# Shaping an antibody against ribosomal protein uL18

The target is uL18, a protein of the large ribosomal subunit of Clostridium botulinum. Its binding site combines exposed hydrophobic loop residues with polar neighbours and a positively charged helix.

Target sequence: MFKKVDKKASRTKRHLRVRKKVFGTPDRPRLSVFRSEKNIYAQIIDDVNAVTIVAASSLDKEFSTNGGNKEGAKLVGAAVAKKAIEKGITEVVFDRGGYVYHGRVQELAEGAREAGLKF

Starting antibody Fv: VH: EVQLVESGAEVKKPGSSVKVSCKASGDTSDNPIFSWVRQAPGQGLEWMGGIVLGIDYTNYAQKFQGRVTITADESTSTAYMELSSLRSEDTAVYYCARKEATTIGPFRPVISFGVWGQGTTVTVSS VL: QSALTQPASVSGSLGQSVTISCTGSSSINIGYNDVSWYQQHPGKAPNLMIYDTNRASGVSNRFSGSKSGNTASLTISGLQAEDEADYYCSSIEGKKYTVFGGGTKLTVL

Numbering is sequential along each chain. Initially, heavy-chain N31, I33, V52 and I55 surround target F23, while both chains meet the target's V48 to V51 stretch. All structures and binding outcomes here are computed rather than measured. Each mutant is built on and compared with the baseline, the best design so far.

## 1. CDR-H2, CDR-L1 and CDR-L3

Would you agree that heavy-chain V52->S/I55->L with light-chain Y32->W/I92->M makes a better binder? The prediction disagrees: it binds worse.

In the baseline, heavy-chain V52 and I55 rest against target F23, while light-chain Y32 and I92 meet target V51 and N49, respectively. The mutant cannot be placed reliably. Polar serine may cover F23 poorly, but any of the substitutions could be responsible.

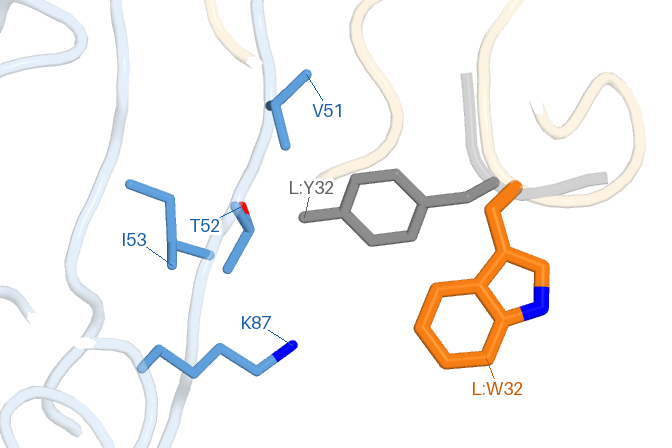
Light-chain Y32->W overlaid on the earlier pose near target V51 and I53, with the old side chain gray, the new orange and the target blue. These views use one predicted model apiece and draw its polar contacts as dashes; the text counts only contacts that most of the models share.

## 2. CDR-H1 and CDR-L3

Does heavy-chain N31->Y with light-chain I92->E improve binding, or is it a liability? It is a predicted liability.

Heavy-chain N31 originally touches target F23, and light-chain I92 touches target N49. The new contacts are uncertain. Partly burying a charged glutamate could be costly, though this pair alone cannot separate the substitutions.

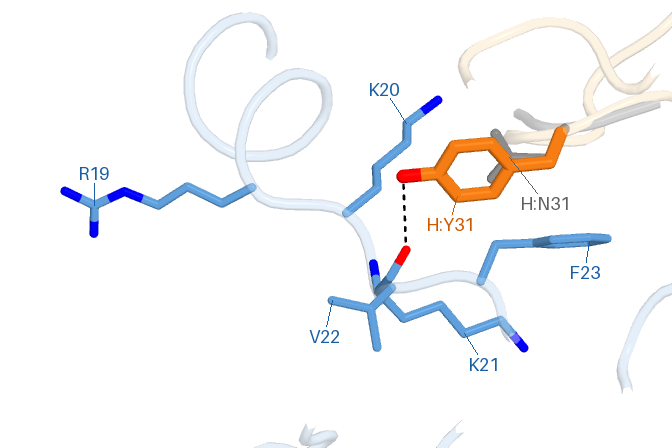
Heavy-chain N31->Y near target K20, K21 and F23.

## 3. CDR-L1 and CDR-L3

Imagine changing only light-chain Y32->I/K96->L: how would affinity compare? It is predicted to be lower.

Light-chain Y32 contacts target V51, while light-chain K96 lies against target P26 and forms a salt bridge with D27. No dependable pose emerges for the mutant, but leucine cannot make that charge pair, which plausibly contributes.

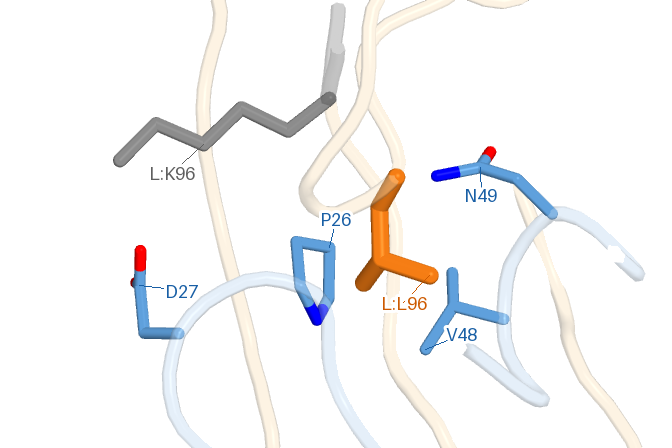
Light-chain K96->L overlaid on the earlier pose near target P26 and D27.

## 4. CDR-H3

Would adopting heavy-chain I111->Y improve our binder? No, it is a computed setback.

The isoleucine sits against target N49 and A50. Where the tyrosine settles is unresolved, but this single substitution suggests that a large aromatic ring fits poorly here.

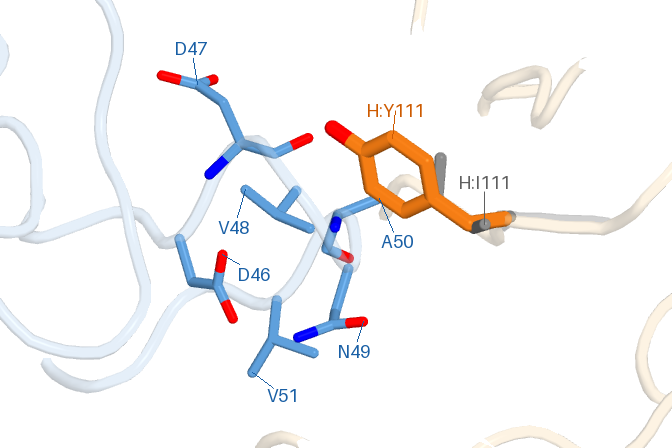
Heavy-chain I111->Y overlaid on the earlier pose near target N49 and A50.

## 5. CDR-H1 and CDR-L3

Does heavy-chain N31->Y with light-chain I92->L weaken binding, as a colleague suspects? No, predicted binding is stronger, and both substitutions enter the baseline.

Heavy-chain Y31 keeps the contact with target F23, leans on K20 and hydrogen-bonds to the backbone of K20 and K21. Light-chain L92, like isoleucine, touches target N49. Mutant 2 differs only in having glutamate there, so leucine is preferred, probably because it packs without burying a charge. The tyrosine's own contribution is not isolated.

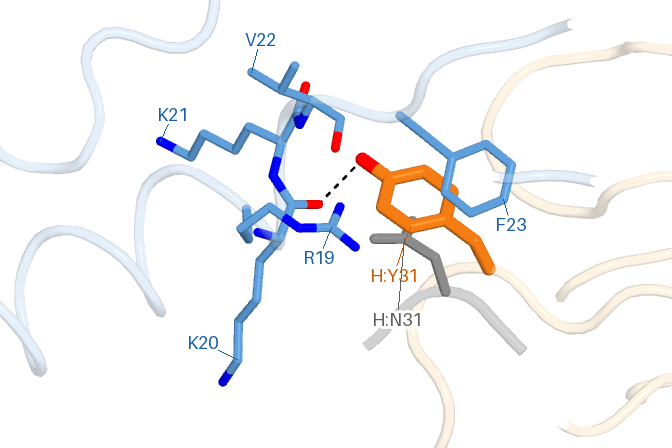
Heavy-chain N31->Y beside target R19 through F23.

## 6. CDR-H1, CDR-H3 and CDR-L3

Should we worry about heavy-chain Y31->E/I33->A/F107->L with light-chain K96->T? Yes, binding is predicted to become far worse.

The mutant has no trustworthy pose. It puts at risk heavy-chain Y31's hydrogen bonds, heavy-chain I33's packing against target F23 and V48, and light-chain K96's salt bridge to target D27. Heavy-chain F107 has no consistent contact in this baseline. Several losses may add up.

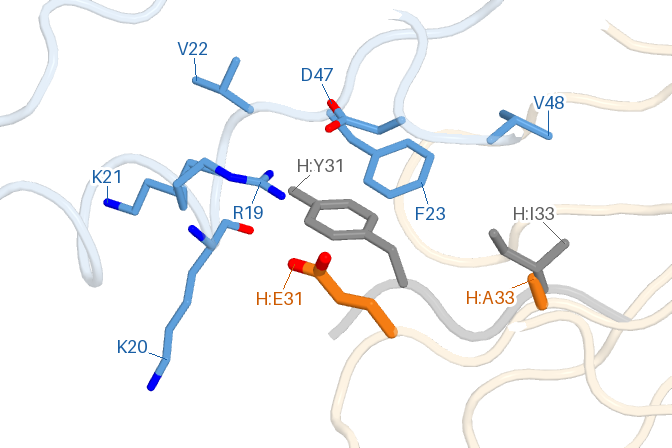
Heavy-chain Y31->E/I33->A overlaid on the earlier pose near target K20, F23 and V48.

## 7. CDR-H2

Suppose someone claims that heavy-chain I55->L/Y57->W beats the baseline: do you agree? The prediction says otherwise, with weaker binding.

Heavy-chain I55 meets target F23, and heavy-chain Y57 spans target T25, P26 and V48. The mutant's placement is uncertain. Both substitutions are conservative, so shape may matter as well as hydrophobicity, but neither can be blamed alone.

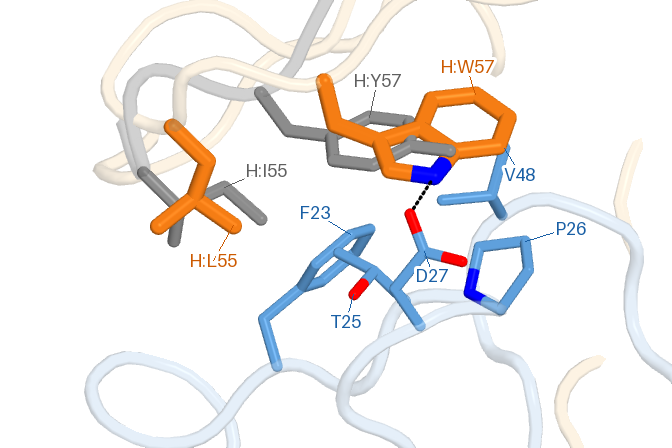
Heavy-chain I55->L/Y57->W near target F23, T25, P26 and V48.

## 8. CDR-L3

Is light-chain K95->R a help or a hindrance? It improves predicted binding and joins the baseline.

The lysine hydrogen-bonds to target K87's backbone and, through its own backbone, to target N49. Arginine bonds to target P26's backbone and rests on I89. Its broad guanidinium group may reach that backbone more readily. The gain comes despite heavy-chain Y31 losing its hydrogen bond to target K20.

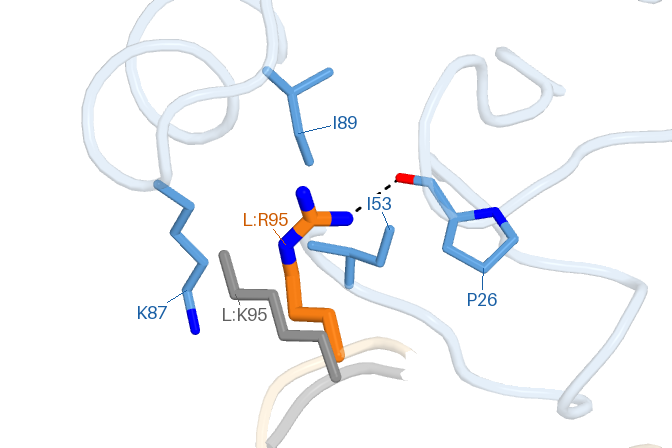
Light-chain K95->R near target P26, K87 and I89.

## 9. CDR-H3

If the only difference is heavy-chain P109->A, what happens to affinity? It is predicted to stay roughly unchanged, so the baseline keeps proline.

Proline sits against target A50, which alanine only grazes. That contact apparently contributes little.

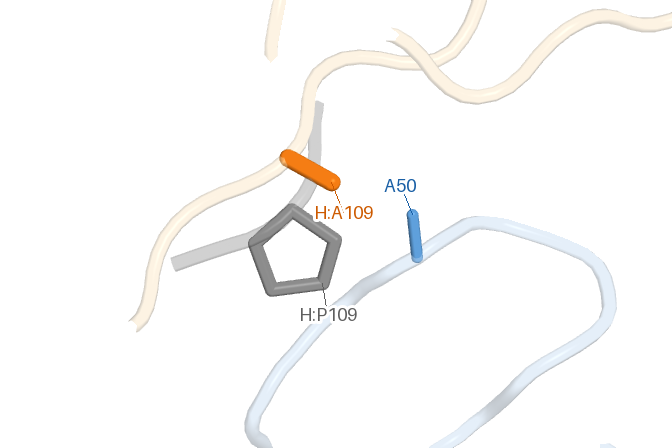
Heavy-chain P109->A beside target A50.

## 10. CDR-L1 and CDR-L3

Would switching to light-chain N33->Y/K96->A be a step forward? No, modelled binding takes a step back.

Light-chain Y33 turns a glancing contact with target V51 into packing. Light-chain A96, however, gives up target P26 and the D27 salt bridge, and merely brushes N49. Every mutant replacing this lysine fares worse, suggesting that it matters, although it never changes alone.

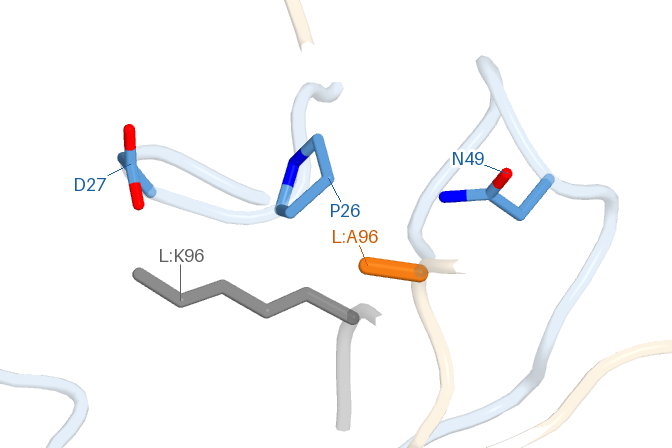
Light-chain K96->A near target P26, D27 and N49.

## 11. CDR-H3

A colleague expects heavy-chain P109->A/I111->A to bind more poorly; is that so? No, it is predicted to bind more strongly, and both alanines are carried forward.

Heavy-chain A109 only skims target A50, and heavy-chain A111 keeps target N49 but releases A50. Light-chain R95 also loses its contact with target I89. Since P109->A alone is neutral, I111->A appears decisive, at least in this pairing. The contacts do not explain the gain, though relief of crowding would also fit tyrosine's poor showing at heavy-chain 111.

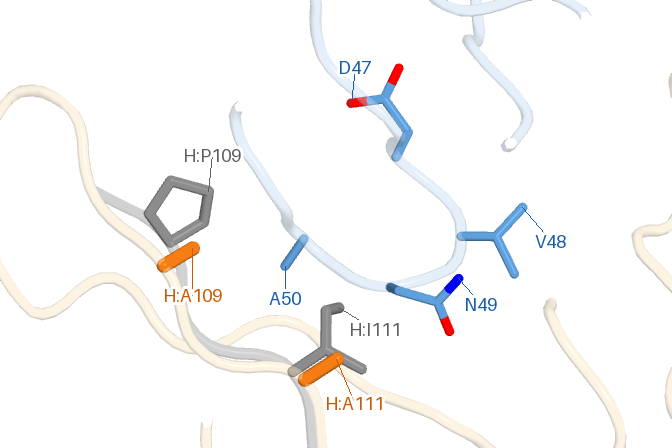
Heavy-chain P109->A/I111->A near target N49 and A50.

## 12. CDR-H1, CDR-H3 and CDR-L1

Might heavy-chain Y31->I/F34->I/I104->L with light-chain D34->A wreck binding? No, it is expected to enhance binding, and all four enter the baseline.

At heavy-chain 31, tyrosine's packing and hydrogen bond with target K21 give way to isoleucine lying against R19 and K20, with F23 retained. The pose shifts: heavy-chain I55 now reaches target K20, and heavy-chain framework residue E74 forms a salt bridge with it.

Heavy-chain 34 and 104 have no persistent target contact before or after, and light-chain 34 loses a faint touch on target A50. They could still influence loop shape, so credit belongs to the set.

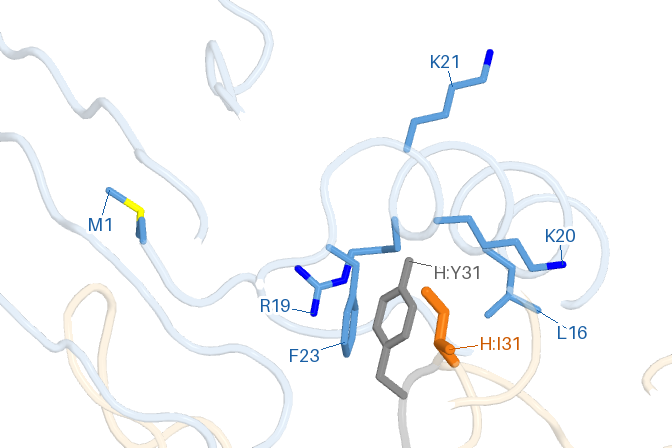
Heavy-chain Y31->I near target R19, K20, K21 and F23.

## 13. CDR-H2

Heavy-chain I55->F makes a better binder: agree or disagree? Disagree; computed binding is worse.

Phenylalanine retains target F23 but loses K20. Heavy-chain I31 also loses target R19 and K20, and heavy-chain E74's salt bridge disappears, although light-chain Y32 gains contact with target V51. The larger ring seems to disturb the fit against the helix.

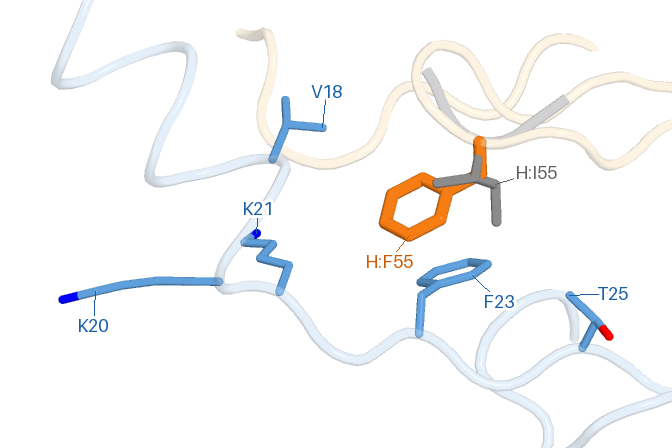
Heavy-chain I55->F near target K20 and F23.

## 14. CDR-H1 and CDR-H3

Does heavy-chain I31->V/P106->T strengthen binding or undermine it? It undermines predicted binding.

The shorter valine holds target F23 but no longer reaches R19 or K20. Heavy-chain P106 touches target M1 and shares a backbone hydrogen bond with F2, whereas threonine makes no lasting contact. Proline may hold the loop in a suitable shape, but either loss could explain the result.

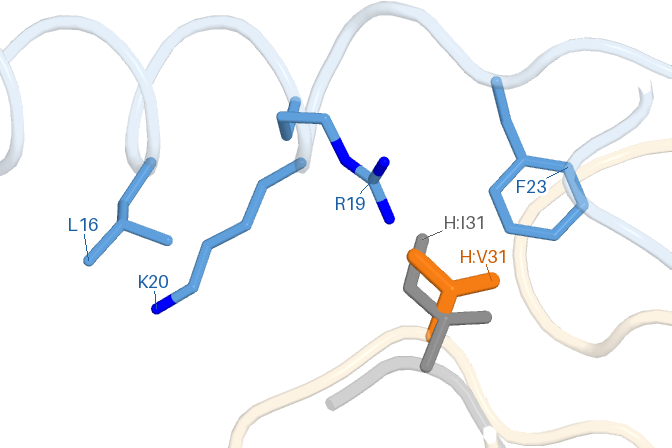
Heavy-chain I31->V near target R19, K20 and F23.

## What this target wants

The best design is mutant 12, with a confidently modelled interface and far better predicted binding than the start.

Its sequence: VH: EVQLVESGAEVKKPGSSVKVSCKASGDTSDIPIISWVRQAPGQGLEWMGGIVLGIDYTNYAQKFQGRVTITADESTSTAYMELSSLRSEDTAVYYCARKEATTLGPFRAVASFGVWGQGTTVTVSS VL: QSALTQPASVSGSLGQSVTISCTGSSSINIGYNAVSWYQQHPGKAPNLMIYDTNRASGVSNRFSGSKSGNTASLTISGLQAEDEADYYCSSLEGRKYTVFGGGTKLTVL

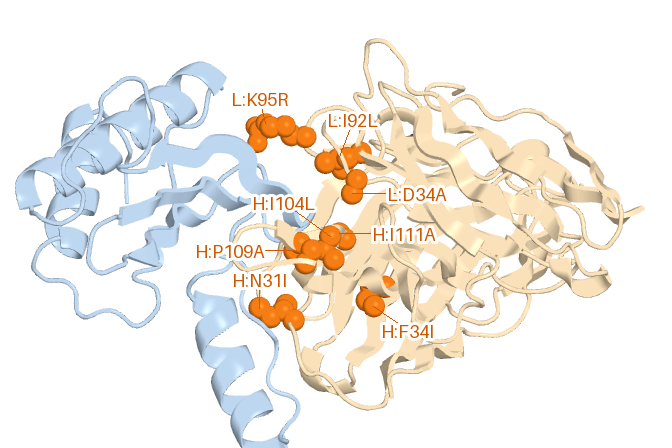
The whole final complex, with the target pale blue, the binder pale orange and side chains that differ from the start as orange spheres.

The predictions favor aliphatic side chains around target F23, supplied by heavy-chain I31, I33, V52 and I55. Beside them, acidic heavy-chain D30 and E74 pair with target R19 and K20, and aromatic heavy-chain Y57 covers target T25, P26 and V48.

Along the target's loops, they favor basic residues: light-chain R95 bonds to target P26 and N49 and again touches I89, light-chain K96 pairs with target D27, and heavy-chain K99 bonds to target V48 and N49. Next to target N49, they favor nonpolar leucine at light-chain 92 and small alanine at heavy-chain 111. Heavy-chain P106 and A109 meet the target's N-terminus, and heavy-chain F107 lies against target Y41 and Q43, though many of these contacts are never tested individually.

The predictions argue against aromatic bulk at heavy-chain 55 or 111 and negative charge at light-chain 92. Less directly, they discourage trimming the side chains around target F23 or replacing light-chain K96 or heavy-chain P106.